# Substitutions in a minibinder against an HDIG-domain protein

The target is a putative nucleotidyltransferase with an HDIG domain, from Desulfosoma caldarium.

Target sequence: MIECLEILQRVNLPAHIVAHSLQVARCAVTLARHLNGNSHRLHLDLVCAGGLLHDIAKDISLKTGENHAHLGASMLEEMGLSLVAPIVRDHIFLDESMLKAPFSESIVVNYADKRVKHEAIVLLDERFEDLLARYGTTPEKLAHLKRRWQLYKTLERTLFAHTSLKPEQLAQEAAHLSVESNLDL

Starting binder: VHYELTDSPASLRLLIRALLPLFQGEAMTEDEEAMGRLFFTRFPSLAAAAIAASSGSSGSDDDDDEFQ

A model of the two together, with the target as the first chain:
């Protein structure tokens, strides 16, 4: 317990980043399993690792000024994790070409990240209402956030159309089944 | 035993088994601890190289630059 915290502190992973990343992994693996139960063949281990590691370079990026997704991906590639790296690299960006099945591990982690506000699994609308309130400080930023909100609403609709799960059930499902259970660990 | 960080299913599965108890603050087996130490030893070395290459630029961003 204490030794684990010392390791995470030495690599500049604050407890709130760890807790956020764990919840993202829980959401992502839960969603990926449901997609696999219908029409997909996602690699659950990649989804889990992508969720856990997506913010791994966050503190370092504060010192370098680089985007933490790109920095984390570069470092994971150099470590030999070239299949996890693109999931980390792509967890922020979304455009209209990415809104249709078949969905990738990267898209599932990307969506899951927008279902976690700090350390809590929340509805997509709650996440974006918070982002608008905090970052919608100019007409340009507000328009940008509203465009992204619509992209994620469309993504949510199409993702869950390929599952038997409703978006409002994700938090309960993620809390009910552990990541270990979903990966058969 | 020597562990390697690779994209192989076996290596990825062991990494996940190391990361989960570490992130959850739970007890780790010897194999899990060894893999976790391998990952977090290599990661700080690469971070130091990245910082040196950046020439000391300062970052102010959080999880998503578009929301700053």
């Amino acid at each position: 317990m204490i030794e684990c915290l010392e390791i995470l502190q030495r690599v500049n992973l604050p407890a709130h980043i760890v807790a956020h990343s764990l919840q993202v992994a829980r959401c992502a693996v839960t969603l990926a399993r449901h997609l696999n139960g219908n029409s997909h063949r996602l690699h659950l281990d990649l989804v889990c690792a992508g969720g856990l590691l997506h913010d791994i370079a966050k503190d370092i990026s504060l010192k370098t000024g680089e985007n933490h997704a790109h920095l984390g991906a570069s470092m994971l590639e150099e470590m030999g994790l070239s299949l996890v790296a693109p999931i980390v690299r792509d967890h922020i960006f979304l455009d209209e070409s990415m809104l249709k099945a078949p969905f990738s591990e990267s898209i599932v982690v990307n969506y899951a990240d927008k279902r976690v506000k700090h350390e809590a699994i929340v509805l997509l609308d709650e996440r974006f209402e918070d982002l608008l309130a905090r970052y919608g400080t100019t007409p340009e930023k507000l328009a940008h956030l509203k465009r992204r909100w619509q992209l994620y609403k469309t993504l949510e609709r199409t993702l869950f159309a390929h599952t038997s799960l409703k978006p409002e059930q994700l938090a309960q499902e993620a809390a009910h089944l552990s990541v270990e259970s979903n990966l058969d660990l | 035993v020597h562990y390697e960080l690779t994209d192989s299913p076996a290596s990825l599965r062991l990494l996940i088994r190391a990361l989960l108890p570490l992130f959850q603050g739970e007890a780790m087996t010897e194999d899990e601890e060894a893999m976790g130490r391998l990952f977090f030893t290599r990661f700080p070395s690469l971070a130091a190289a990245a910082i040196a290459a950046s020439s000391g630029s300062s970052g102010s961003d959080d999880d998503d630059d578009e929301f700053q």

All structures and binding outcomes here are predictions, with no measurements behind them.

## Variant 1

Binder Asp7 rests against target Leu81, Ser82 and Leu83, hydrogen-bonding to the backbone of the latter two and to Ser82's side chain. Binder Phe67 contacts target Tyr135 and Leu145. What follows from threonine in place of Asp7 and isoleucine in place of Phe67?

Prediction: Predicted affinity decreases sharply, so the starting design remains the current lead. No reliable binding mode emerges. Losing the carboxylate may break the hydrogen bonds, though the lost aromatic ring could also matter.

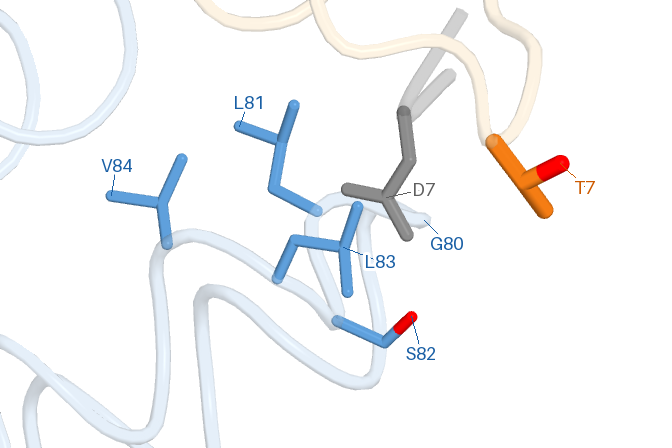
Threonine in place of Asp7, overlaid on the earlier pose near target Leu81, Ser82 and Leu83 (old side chain gray, new orange, target blue). Throughout, dashed lines are the polar contacts of just the one model drawn; the text follows the consensus of the predictions, so the two can differ.

## Variant 2

In the binder's first helix, Leu12 touches target Asp45 and Leu46, and Arg17 touches target Leu185. How do methionine in place of Leu12 and tyrosine in place of Arg17 fare?

Prediction: They are expected to hurt badly. With the placement uncertain, contacts cannot show which is responsible.

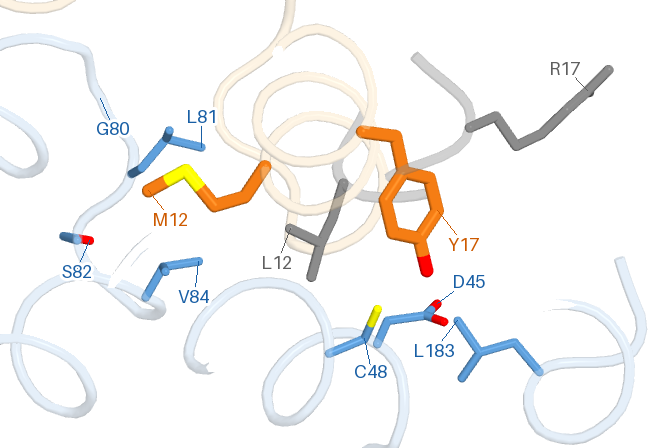
Methionine at 12 and tyrosine at 17, overlaid on the earlier pose near target Asp45, Leu81 and Leu183.

## Variant 3

Binder Asp7 bonds to the target's Ser82 loop, while binder Leu19 meets target Leu52 and Leu53. What about serine in place of Asp7 and glutamine in place of Leu19?

Prediction: The pair is computed to be strongly unfavorable and yields no dependable complex. Serine lacks aspartate's charge, and glutamine's amide probably suits a leucine surface poorly.

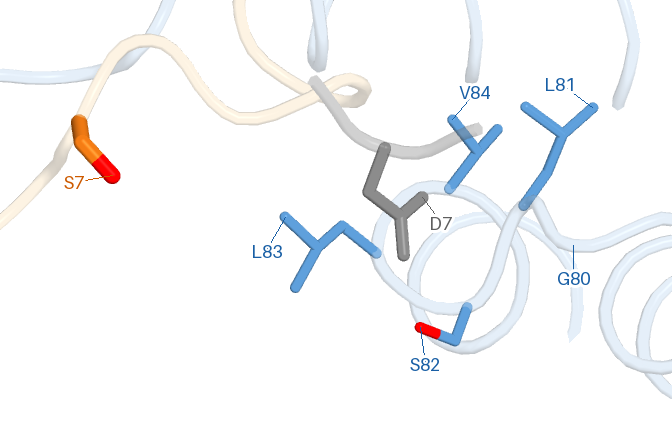
Serine at 7, overlaid on the earlier pose near target Ser82 and Leu83.

## Variant 4

Binder Leu12 lies against target Asp45 and Leu46, and binder Leu20 against target Leu52, Val179 and Glu180. What happens with phenylalanine in place of Leu12 and methionine in place of Leu20?

Prediction: This variant is far inferior by the score, and its position is unresolved. Both sites stay hydrophobic, suggesting that shape matters at one or both.

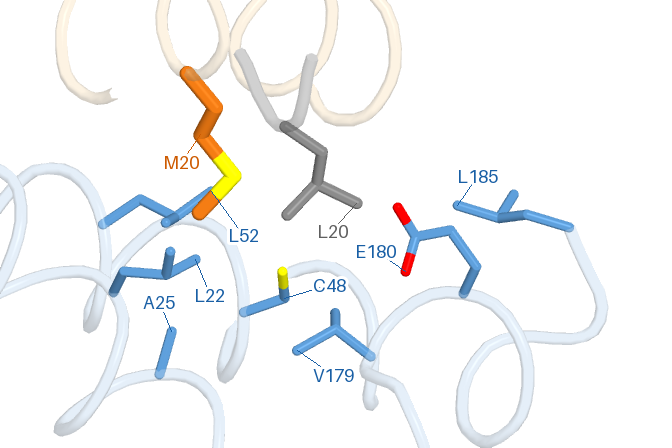
Methionine at 20, overlaid on the earlier pose near target Leu52, Val179 and Glu180.

## Variant 5

In the binder's second helix, Arg37 grazes target Glu3, and Phe43 covers target Ile56, Ile60, Met75 and Met79. What is the effect of proline in place of Arg37 and leucine in place of Phe43?

Prediction: Together they are predicted to impair binding severely, leaving no trustworthy arrangement. Proline may distort the helix, and leucine may underfill the hydrophobic patch.

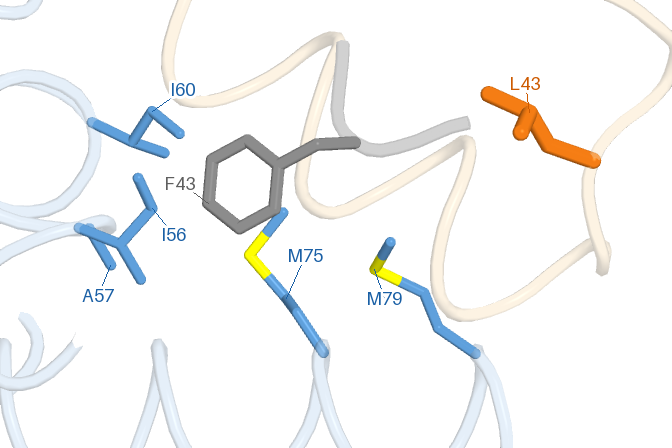
Leucine at 43, overlaid on the earlier pose near target Ile56, Ile60, Met75 and Met79.

## Variant 6

Binder Asp7 hydrogen-bonds to target Ser82 and Leu83; the binder's terminal Gln68 only brushes target Tyr135. How do methionine in place of Asp7 and isoleucine in place of Gln68 compare?

Prediction: A large decrease in predicted affinity follows, with no settled pose. Methionine cannot reproduce a carboxylate's hydrogen bonds, making position 7 the likelier cause.

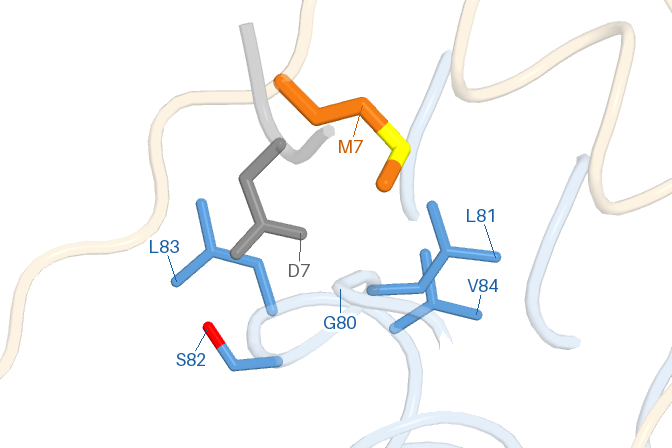
Methionine at 7, overlaid on the earlier pose near target Ser82 and Leu83.

## Variant 7

Binder Leu12 contacts target Asp45 and Leu46, and binder Leu22 contacts target Cys4 and Leu8. What comes of arginine in place of Leu12 and methionine in place of Leu22?

Prediction: These substitutions are expected to hurt greatly, and the docking becomes unreliable. Arginine could in principle pair with target Asp45, but the accumulating results at binder position 12 hint that leucine's shape matters more.

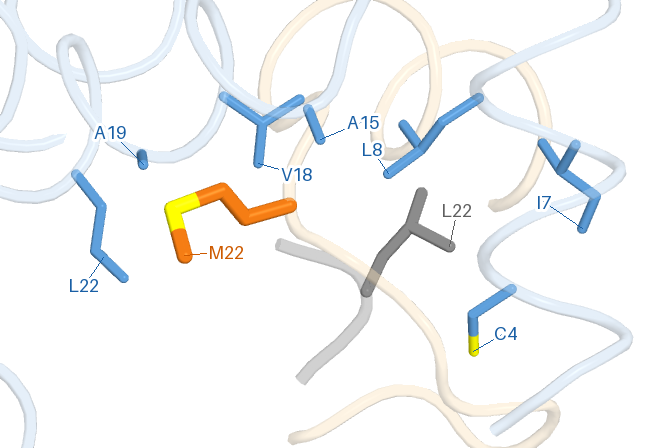
Methionine at 22, overlaid on the earlier pose near target Cys4, Ile7 and Leu8.

## Variant 8

Binder Arg37 lightly touches target Glu3, and binder Ile51 leans on target Ile60 and Lys63. What do proline in place of Arg37 and glycine in place of Ile51 do?

Prediction: The combination is computed to be highly unfavorable, with no clear binding mode. Both residues tend to destabilize helices, so the binder's second helix may suffer.

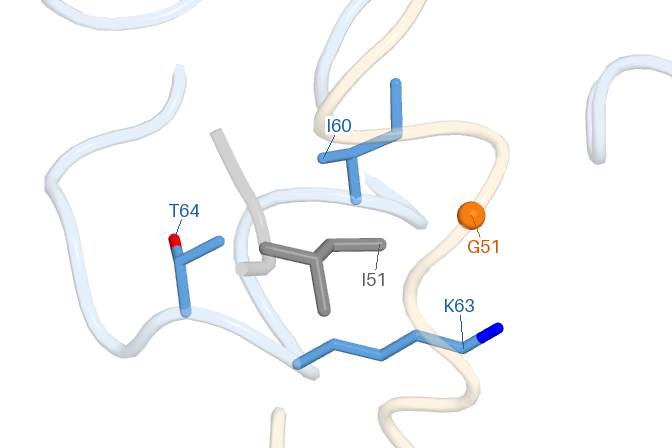
Glycine at 51, overlaid on the earlier pose near target Ile60 and Lys63.

## Variant 9

Binder Leu5, in a loop, touches target Met79; binder Leu46 touches target Met75, Glu78 and Met79. How does the design respond to alanine in place of Leu5 and methionine in place of Leu46?

Prediction: Predicted affinity decreases steeply, and the complex is poorly defined. Both substitutions may disturb the nonpolar cover over target Met79.

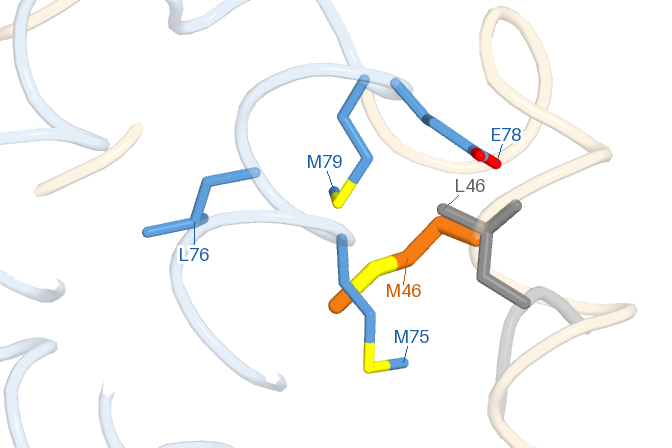
Methionine at 46, overlaid on the earlier pose near target Met75, Glu78 and Met79.

## Variant 10

Binder Leu22 sits against target Cys4 and Leu8, with binder Arg37 at the edge of target Glu3. What results from isoleucine in place of Leu22 and glutamate in place of Arg37?

Prediction: By the score, the variant is markedly inferior. It has no credible pose. Glutamate may repel target Glu3, and isoleucine branches closer to the backbone, which could spoil the fit.

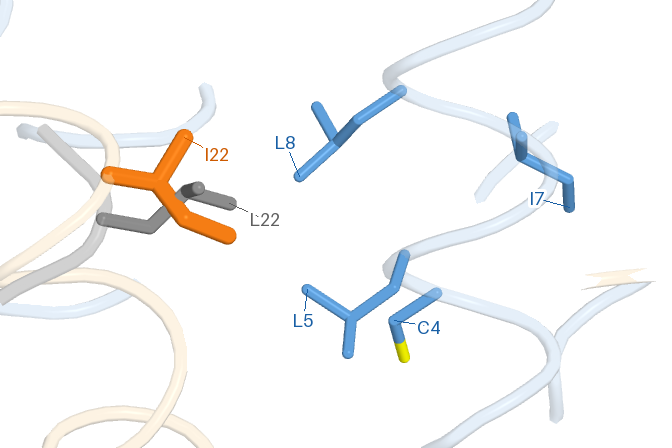
Isoleucine at 22 near target Cys4, Ile7 and Leu8.

## Variant 11

Binder Asp7 bonds to the target's Ser82 loop. Binder Arg13 forms a salt bridge with target Asp45, hydrogen-bonds to the Leu183 backbone and touches Leu185. What about isoleucine in place of Asp7 and tryptophan in place of Arg13?

Prediction: Binding is predicted to be heavily impaired, and no definite placement emerges. Either substitution probably removes a polar anchor that hydrophobic bulk cannot replace.

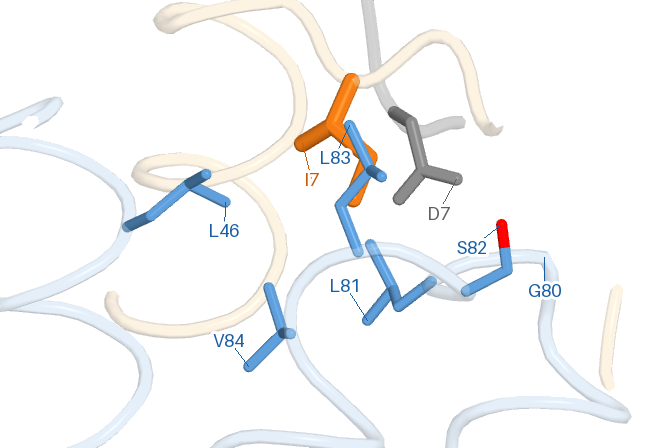
Isoleucine at 7, overlaid on the earlier pose near target Leu81, Ser82 and Leu83.

## Variant 12

Binder Leu19 contacts target Leu52 and Leu53, while binder Gln68 skims target Tyr135. How do valine in place of Leu19 and arginine in place of Gln68 perform?

Prediction: They are expected to hurt substantially, with the interface left uncertain. Valine, like glutamine earlier, may fail to match leucine's nonpolar reach, although neither is tested alone.

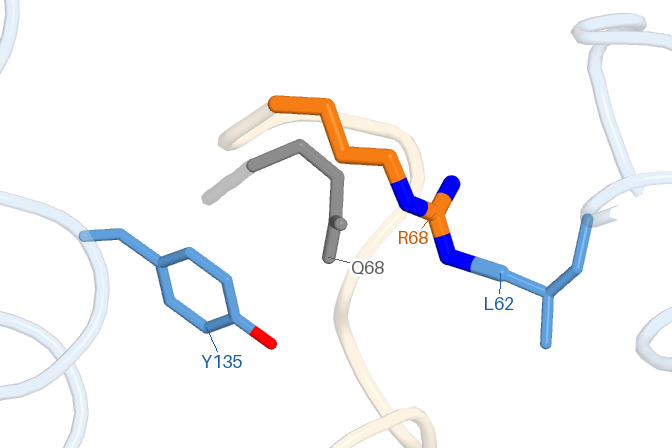
Arginine at 68 near target Leu62 and Tyr135.

## Variant 13

Binder Ile51 contacts target Ile60 and Lys63; binder Asp61, in a loop, has no lasting partner. What follows from alanine in place of Ile51 and serine in place of Asp61?

Prediction: The pair is predicted to improve binding, and both substitutions enter the current lead. Ala51 makes no persistent contact, Ser61 just grazes target Lys58 and Leu62, and binder Ile16 loses target Ala49. These contacts do not explain the gain. Removing a charge from the binder's acidic tail might contribute.

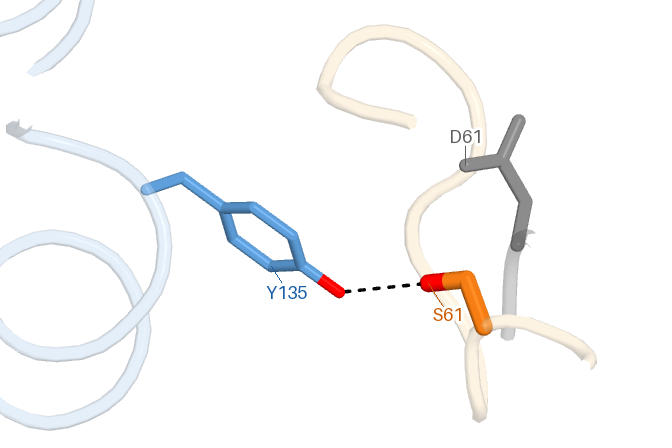
Serine at 61 with target Tyr135, the old binder overlaid on the new pose.

## Variant 14

In the current lead, binder Ile16 touches target Asp45, Cys48 and Leu183, and binder Arg37 forms a salt bridge with target Glu3. What happens with glutamate in place of Ile16 and isoleucine in place of Arg37?

Prediction: This is computed to be very unfavorable, so the current lead stands. No convincing complex forms. Glutamate brings like charge toward target Asp45 and isoleucine gives up the salt bridge; either could be costly.

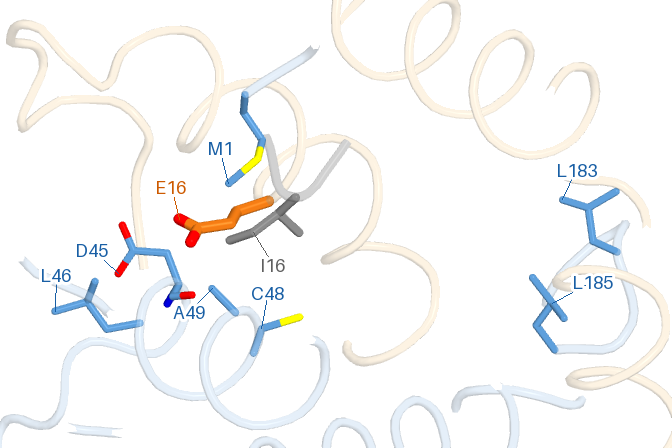
Glutamate at 16 near target Asp45, Cys48 and Leu183.

## Variant 15

Binder Asp7 still bonds to target Ser82 and Leu83, and binder Arg37 pairs with target Glu3. What is the effect of asparagine in place of Asp7 and glutamate in place of Arg37?

Prediction: Predicted affinity decreases greatly, and the pose is indeterminate. Asparagine keeps aspartate's shape without its charge, which may weaken the hydrogen bonds, but the charge reversal at 37 could equally be responsible.

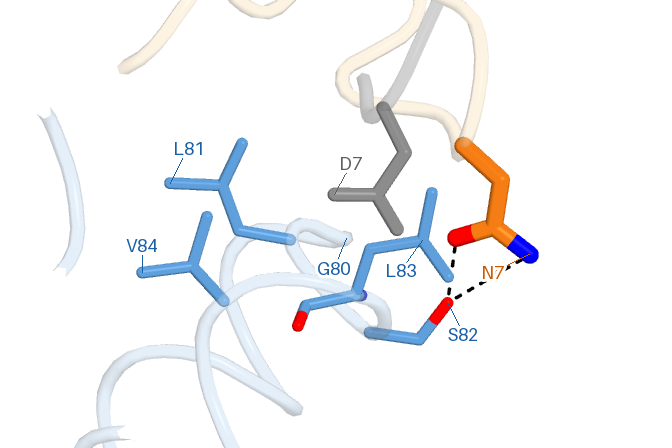
Asparagine at 7 near target Ser82 and Leu83.

## Variant 16

Neither Pro44 nor Ala51, both in the binder's second helix, keeps a consistent target contact in the current lead. How do arginine in place of Pro44 and isoleucine in place of Ala51 fare?

Prediction: The variant is far superior by the score and becomes the current lead. Arg44 lies against target Val11, and the restored Ile51 regains target Ile60 and Lys63. Binder Phe40 gains target Leu13, and binder Ser54 regains target Thr64. Removing proline may steady the helix while isoleucine adds nonpolar contact, but their shares cannot be separated.

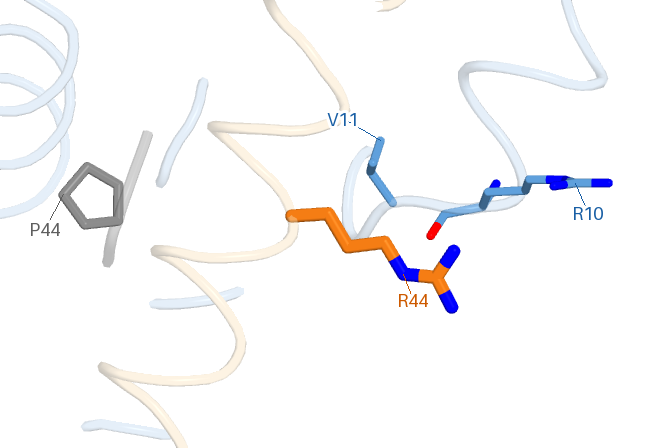
Arginine at 44 near target Arg10 and Val11, the old binder overlaid on the new pose.

## What the target wants from a binder

Variant 16 is the best overall, with a confidently modelled interface and predicted binding far above the start. Its net substitutions are arginine in place of Pro44 and serine in place of Asp61.

Final binder: VHYELTDSPASLRLLIRALLPLFQGEAMTEDEEAMGRLFFTRFRSLAAAAIAASSGSSGSSDDDDEFQ

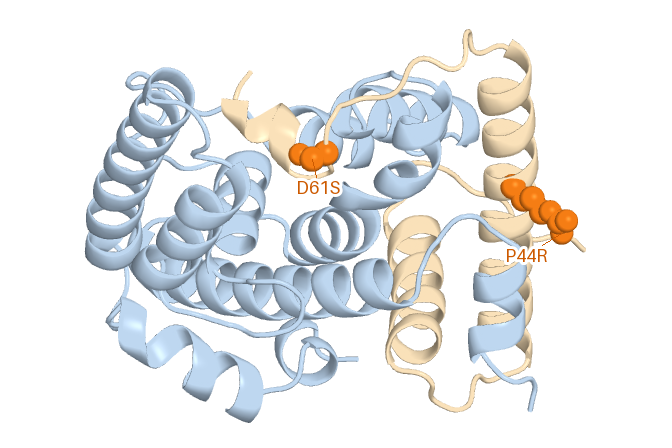
The final complex, with the target pale blue, the binder pale orange and side chains differing from the start as orange spheres.

Substitutions come in pairs throughout, so preferences at single positions are inferences. The predictions favor a hydrophobic face on the binder's first two helices. Binder Leu12, Ile16, Leu19, Leu20, Leu22 and Phe23 cover a surface including target Cys4, Leu46, Cys48, Leu52 and Leu53. Binder Phe39, Phe40, Phe43, Leu46 and Ile51 cover target Val11, Ile56, Ile60, Met75 and Met79. Position 51 tolerates alanine alongside Ser61.

They also favor polar anchors: binder Asp7 at the backbone of target Ser82 and Leu83, and binder Arg13 at target Asp45. Arginine at 44 and serine at 61 are favored together, and the tail's Phe67 supplies an aromatic contact with target Tyr135.

The predictions argue against replacing Asp7 or Arg37, reshaping the interface leucines even conservatively, putting proline or glycine into the second helix, and placing acidic side chains near target Glu3 or Asp45.